A leucine that sits where a loop runs into a strand is the most distinctive residue of this site on ribosome-binding factor A from the Parcubacteria group. Around it lie a partly hydrophobic sheet and helices rich in polar side chains. The binder is a helical minibinder of 66 residues. All structures and outcomes here come from computer modelling, and none has been measured.

Target sequence (possibly a single domain): MTQRTDQLNSLLQQTLNEIFIREIEFPRDSLATITRVEVTPDLSWCTVWLSILPISKQGSTLKKVSSQQKKMQHLLNKTLHIRKVPKLKFEIDDTELKSRIIERELEKI

Starting binder: SELTVDELAAEFARFFSRLKRRLRSPDATEQDVQAYRGALRNLRRVLPRDMVGDERFIDRVFAAIN

The predicted pose of the binder on its target:
């Protein structure tokens, strides 16, 4: 990953974090955090990885966030003054789910 | 499935501990900083209401942050 791509990833994450806080609706009882952003080198796509807590709310919260993709895309396009703003897609960062599975297995010992 | 308050606190503690641990890594990035800051801001939005009212949950979350 180049220094320019790293700088763009940081700018995207910072901008998306502000949009998340100010403009996006979530289910009341969940926390959605952007843990990583990765733009493709050709600037076509920006993958936004979300950690969602509690894990039981991952599906519904991802649906809620994804349903607002066009709103987020619009706000991102308005905020960033760059030649090409990548198209957003959302993925689950399942690190917490993996940790819970391991913890449950250890409890059975 | 529903979690107990203790189980919910454990999920949050693991998440915040992981993010904070990444900041101690010599290869920590600006994205790692932004993830931690974002998580703290998001926590303040949701923390006071329906899933938290138990002192143990709040104490566990703060211990993981600190």
């Amino acid at each position: 990953m180049t220094q320019r791509t790293d700088q763009l990833n940081s700018l995207l994450q910072q901008t998306l974090n502000e949009i998340f806080i100010r403009e996006i609706e979530f289910p009341r009882d969940s926390l959605a955090t952007i843990t990583r952003v990765e733009v493709t080198p050709d600037l076509s796509w920006c993958t936004v990885w979300l950690s969602i807590l509690p894990i039981s709310k991952q599906g519904s919260t991802l649906k809620k966030v994804s349903s607002q993709q066009k709103k987020m895309q619009h706000l991102l396009n308005k905020t960033l003054h760059i030649r090409k703003v990548p198209k957003l897609k959302f993925e689950i960062d399942d690190t917490e789910l993996k940790s819970r599975i391991i913890e449950r297995e250890l409890e059975k010992i | 499935s529903e979690l107990t308050v203790d189980e919910l606190a454990a999920e949050f503690a693991r998440f915040f501990s992981r993010l904070k641990r990444r900041l101690r890594s010599p290869d920590a990035t600006e994205q790692d900083v932004q993830a931690y800051r974002g998580a703290l801001r998001n926590l303040r939005r949701v923390l006071p209401r329906d899933m938290v009212g138990d002192e143990r949950f709040i104490d566990r979350v703060f211990a993981a942050i600190n």

## Mutant 1

With L8V, L43T and R49Y, computed binding goes down sharply from the starting design, and no reliable pose remains. Binder Leu8 rests on target Pro54, Leu43 grazes target Leu31, and Arg49 has no steady partner. Shortening both leucines may thin the hydrophobic contact.

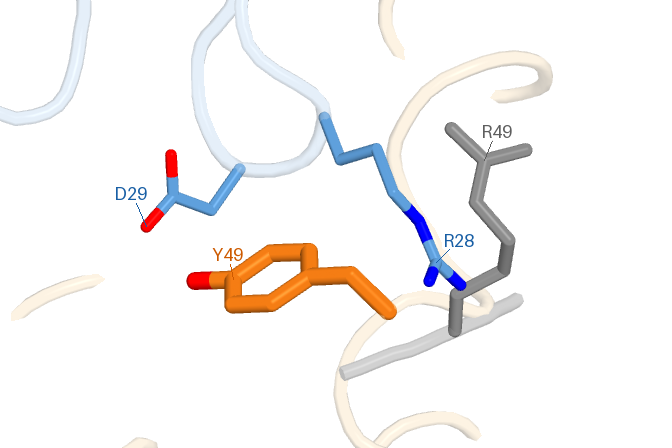
R49Y, overlaid on the earlier pose near target Arg28 and Asp29, with the old side chain gray, the new one orange and target residues blue. Each close-up shows one of several predicted models, with close polar atoms joined by dashes; only those that persist from model to model count as bonds in the text.

## Mutant 2

F12L and R45L are predicted to be very damaging. Binder Phe12, in the first helix, covers target Leu31 and Leu53, while Arg45, in the second, lies along target Ile21 and Phe26. The mutant cannot be placed with confidence, perhaps because leucine lacks the ring's breadth and arginine's reach.

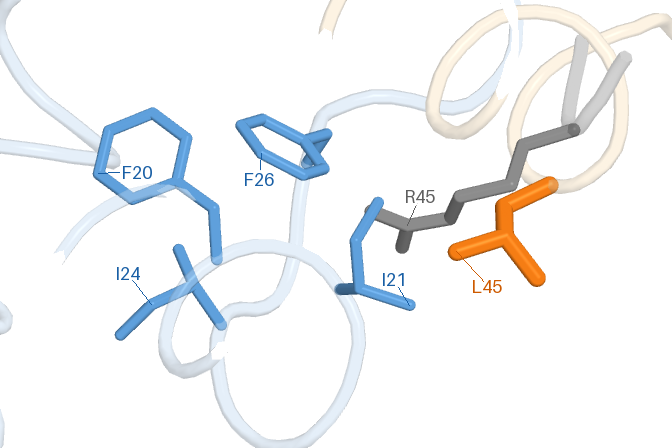
R45L beside target Phe20, Ile21, Ile24 and Phe26.

## Mutant 3

The pair F15D and N42D underperforms badly in silico, leaving the pose uncertain. Binder Phe15 sits against target Thr33, Ser51, Leu53 and Glu96, and Asn42 touches target Leu31 and hydrogen-bonds to the Ala32 backbone. Aspartates are probably costly to bury here, especially near the acidic Glu96.

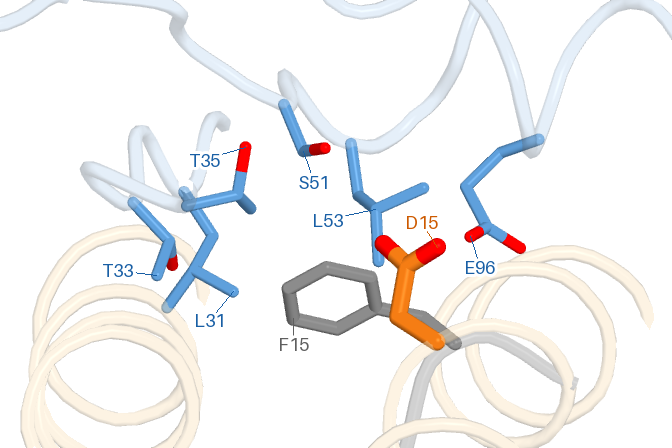
F15D, overlaid on the earlier pose, with target Thr33, Ser51, Leu53 and Glu96.

## Mutant 4

L3P, L23A and G38Q are predicted to strengthen binding, and all three are carried forward in the running best. Binder Gln38 reaches target Asn17, where glycine made no steady contact, and binder Phe12 adds contact with target Pro54. Position 3 only skims the target before and after, and position 23 has no steady partner. The glutamine is a plausible contributor, since it adds surface and suits a helix better than glycine, but it is not tested alone.

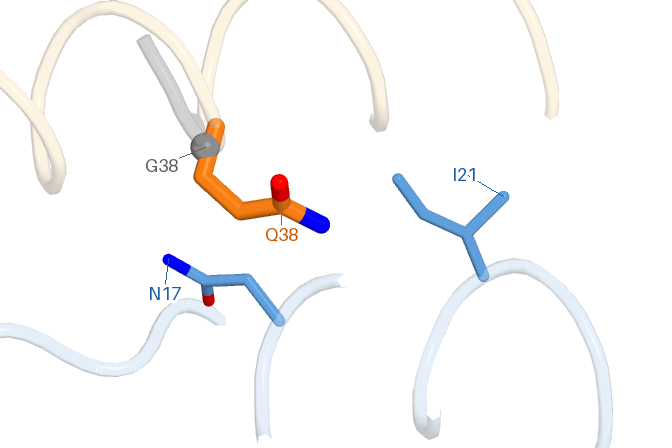
G38Q with target Asn17 and Ile21.

## Mutant 5

Combining P3R, F15L and F16Q is predicted to weaken binding greatly, with no dependable pose. Binder Pro3 is peripheral, but Phe15 lies on the target's sheet and Phe16 on target Leu31. Swapping those rings for a smaller side chain and a polar one likely leaves the patch poorly covered.

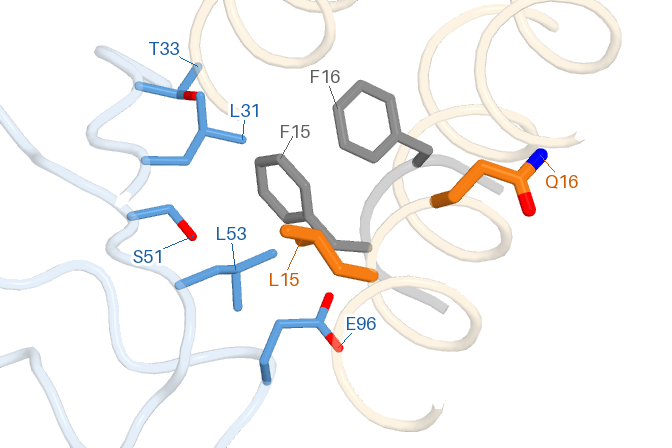
F15L and F16Q, overlaid on the earlier pose, with target Leu31, Thr33 and Leu53.

## Mutant 6

After E30K, Q31H and D50E, computed binding goes down steeply and the pose is unresolved. Binder Glu30 hydrogen-bonds to target Ser10, and Gln31 to target Gln13 and the Val37 backbone, while Asp50 has no steady contact in the running best. Lysine and histidine may not reproduce this polar network at the start of the second helix.

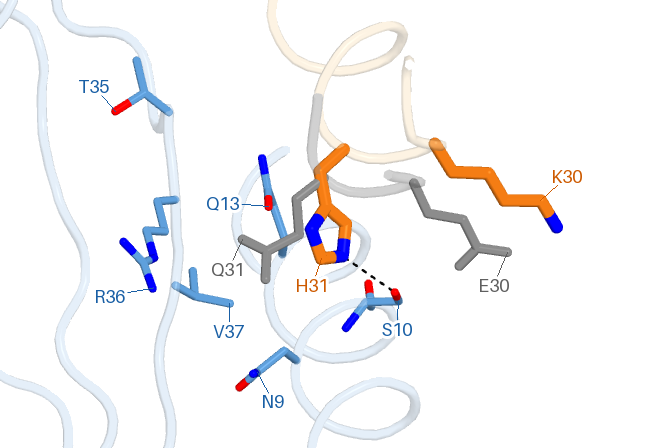
Q31H and E30K near target Ser10, Gln13 and Val37.

## Mutant 7

L8Y with F15W is predicted to be very harmful. Binder Leu8 meets target Pro54 and Phe15 fits against the sheet, whereas the bulkier pair finds no convincing placement. Crowding is a possible cause, so more aromatic surface does not guarantee a better fit.

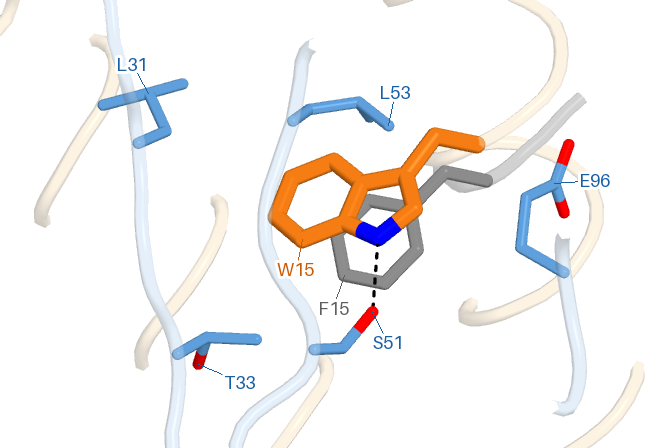
F15W with target Thr33, Ser51, Leu53 and Glu96.

## Mutant 8

F16D and R41K together underperform the running best by a wide margin in silico, and no trustworthy pose emerges. Aspartate puts a charge where binder Phe16 touches target Leu31. Lysine keeps the charge of binder Arg41 but lacks its flat guanidinium group, which may matter for pairing with target Glu18 while lying on Ile21.

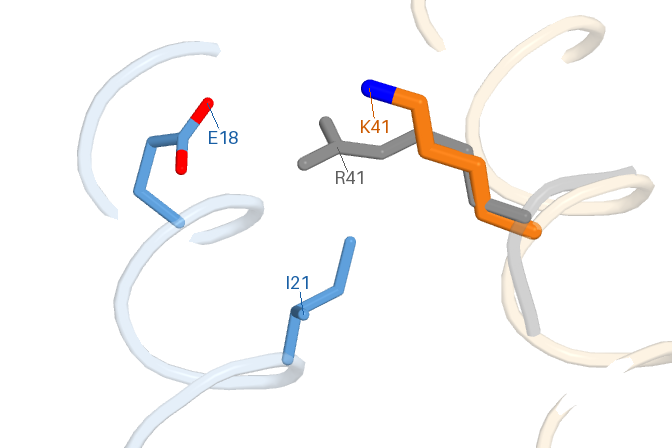
R41K beside target Glu18 and Ile21.

## Mutant 9

R14L plus Q31K is predicted to weaken binding severely, and the model settles on no pose. Removing binder Arg14 should ease repulsion from target Arg100, but any benefit is hidden. The loss of binder Gln31, whose amide suits the exposed backbone of target Val37, may outweigh it.

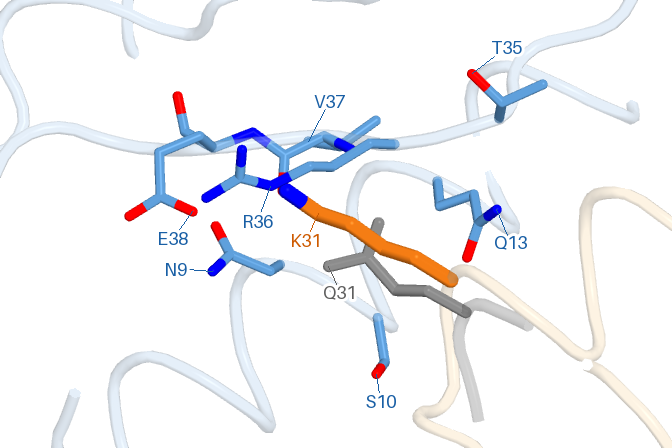
Q31K, overlaid on the earlier pose, near target Gln13, Arg36 and Val37.

## Mutant 10

Computed binding goes down heavily with E11M, F15T and Q38W, and the placement becomes unreliable. Binder Glu11 hydrogen-bonds to the backbone of target Ile55 and forms a salt bridge with Arg100, and methionine cannot stand in for that carboxylate. Threonine offers the sheet less than binder Phe15 does, and tryptophan may be too large beside target Asn17.

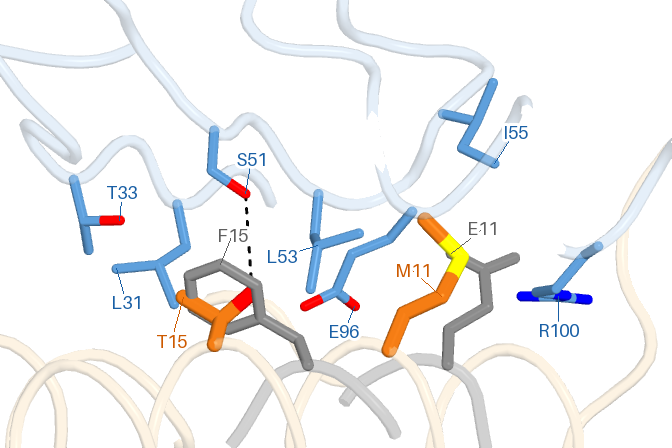
E11M and F15T with target Thr33, Leu53, Ile55 and Arg100.

## Mutant 11

R18I, Q31G and N42H are predicted to be highly damaging, although a pose survives. Binder Ile18 touches target Glu96 but loses arginine's salt bridge to it and the contact with Thr95. Binder Gly31 keeps only a backbone hydrogen bond to target Gln13, letting go of Val37. Binder His42 retains the bond to target Ala32 and adds packing on Ile21, Phe26 and Leu31.

Elsewhere, binder Gln34 and Asp50 gain contacts, while Glu11, Phe15 and Glu30 lose theirs with target Arg100, Thr33 and Ser10, respectively. The added contacts apparently do not make up for the lost ones.

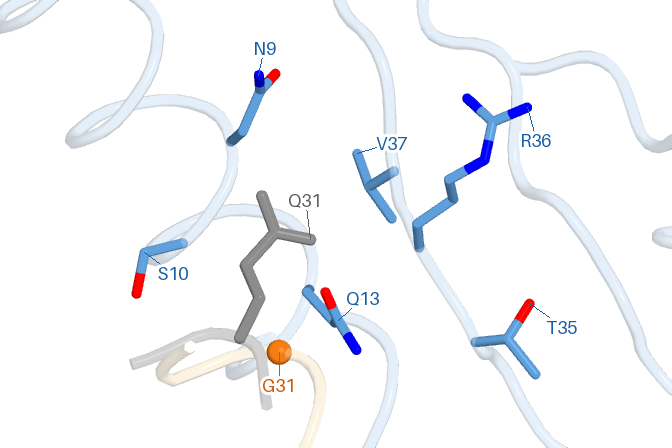
Q31G near target Gln13, Arg36 and Val37.

## Mutant 12

The mutant with E30Q and Q31P falls far short in silico and lacks a credible pose. Glutamine at binder position 30 could in principle still hydrogen-bond to target Ser10. Proline is the likelier problem, as it removes the amide facing target Val37 and constrains the helix backbone.

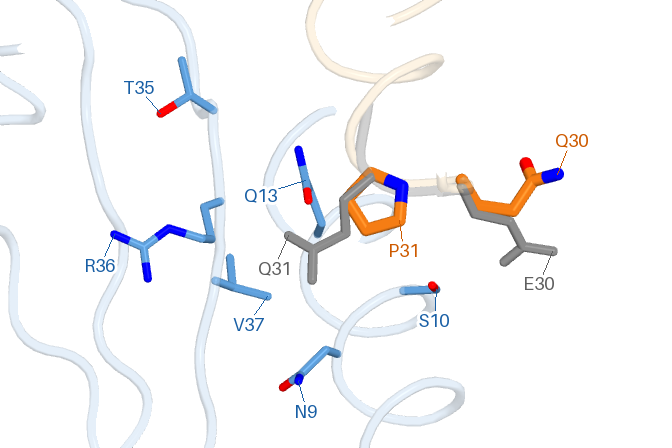
Q31P and E30Q near target Ser10, Gln13 and Val37.

## Mutant 13

E11H and F15A are predicted to do great harm to binding, leaving no clear pose. Histidine lacks the negative charge that binder Glu11 presents to target Arg100, and alanine probably leaves a gap where binder Phe15 meets target Thr33, Ser51 and Leu53.

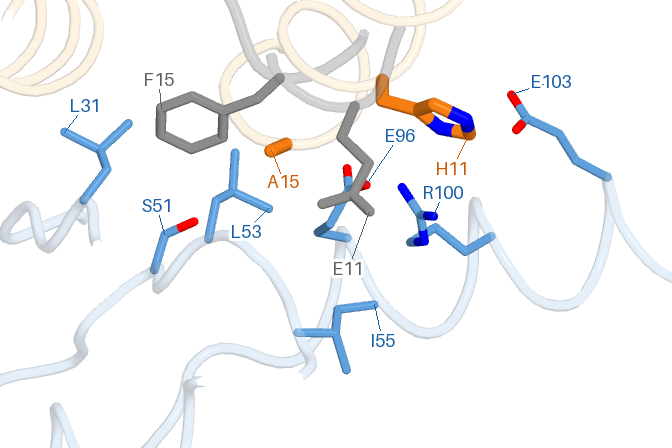
E11H and F15A with target Leu53, Ile55, Glu96 and Arg100.

## Mutant 14

With R18A and A39L, computed binding goes down, though less drastically. Binder Ala18 just brushes target Glu96, giving up arginine's salt bridge and its packing on Thr95. Binder Leu39, like the alanine before it, only grazes target Leu31 and Thr33. Binder Glu11 also loses its pairing with target Arg100, and Arg45 its contact with target Ile21. The lost charge pairs may account for the decline.

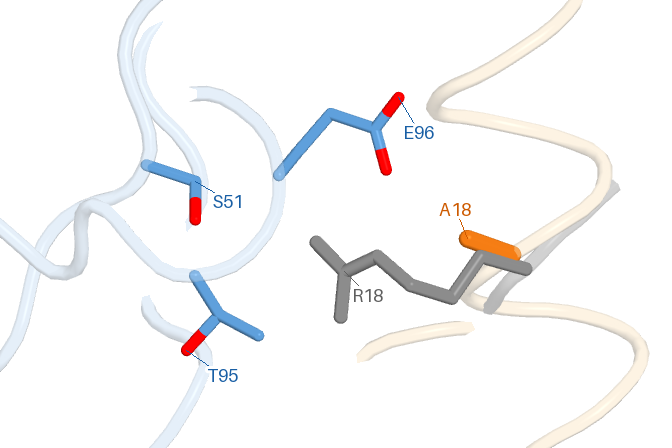
R18A beside target Ser51, Thr95 and Glu96.

## Mutant 15

N42Q with P48R outperforms the running best in silico, and both replacements are kept. Binder Gln42 trades asparagine's hydrogen bond to target Ala32 for packing on Leu31. Binder Leu43 also settles on Leu31, Gln38 hydrogen-bonds to the backbone of target Asn17, and Arg14 packs on target Arg100. Position 48 has no steady contact either way, though removing proline may steady the second helix. Either replacement could be responsible.

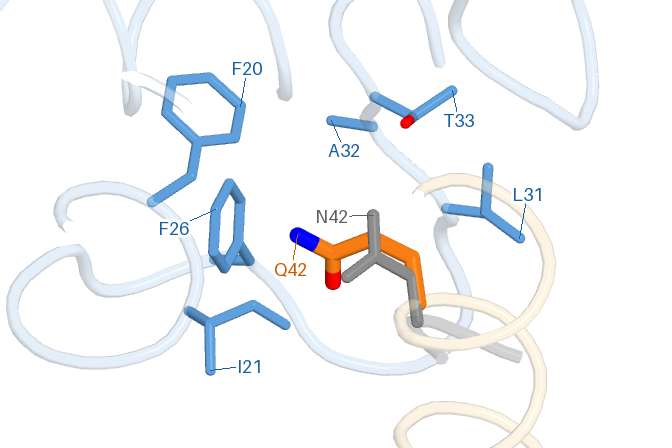
N42Q with target Phe26, Leu31, Ala32 and Thr33.

## Mutant 16

R44Y and I58L are predicted to be strongly damaging, with no firm pose. Neither binder Arg44 nor Ile58, in the third helix, steadily touches the target, so contacts do not explain the result. The binder's own fold may be affected.

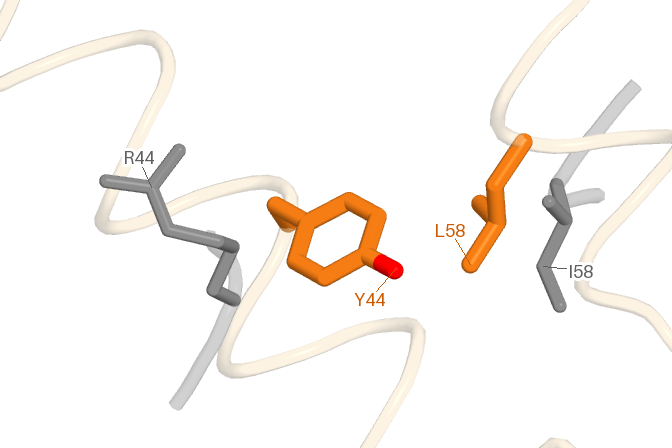
R44Y and I58L, with no target residue close enough to draw.

## Mutant 17

Together, E11N, R14K and Q38R are predicted to weaken binding drastically, and the pose is left in doubt. In the running best, binder Glu11 packs along target Leu53, Pro54 and Ile55 and bonds to the Ile55 backbone, Arg14 pairs with target Glu96, and Gln38 bonds to target Asn17. Asparagine may be too short, and lysine and arginine may miss the geometry of those polar contacts.

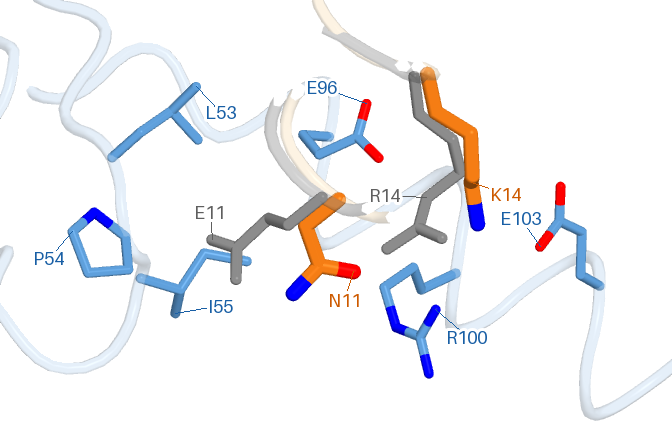
E11N and R14K, overlaid on the earlier pose, near target Ile55, Glu96 and Arg100.

## What the target favors

The best design overall is mutant 15, which carries L3P, L23A, G38Q, N42Q and P48R. It outperforms the start in silico, and its interface is modelled with confidence.

Final binder: SEPTVDELAAEFARFFSRLKRRARSPDATEQDVQAYRQALRQLRRVLRRDMVGDERFIDRVFAAIN

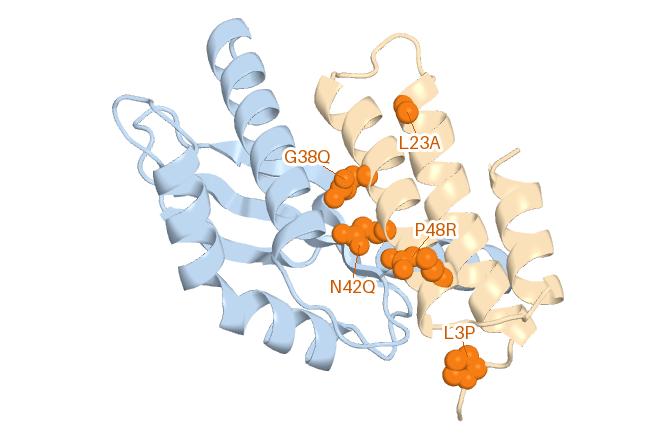
The final complex, with the target pale blue, the binder pale orange and side chains that differ from the start as orange spheres.

The predictions favor hydrophobic cover over target Leu31, Leu53 and the neighboring sheet. Phenylalanines at binder positions 12, 15 and 16 supply much of it, helped by Gln42, Leu43 and Val46 around Leu31. At the margins, binder Leu8 meets target Pro54 and Arg45 meets target Phe26.

Around this patch, they favor long polar side chains: binder Glu11 at the backbone of target Ile55, Gln31 at target Gln13 and Val37, and Gln38 at target Asn17. Binder Arg14 and Arg41 pair with target Glu96 and Glu18, respectively, and Arg18 rests on target Thr95.

The predictions argue against placing charges on the hydrophobic patch, resizing binder Phe15, or replacing Glu11, Arg18 or Gln31. Positions away from the target are not automatically safe either. Since every mutant combines replacements, these preferences are inferred from recurring patterns and are not established for any single residue.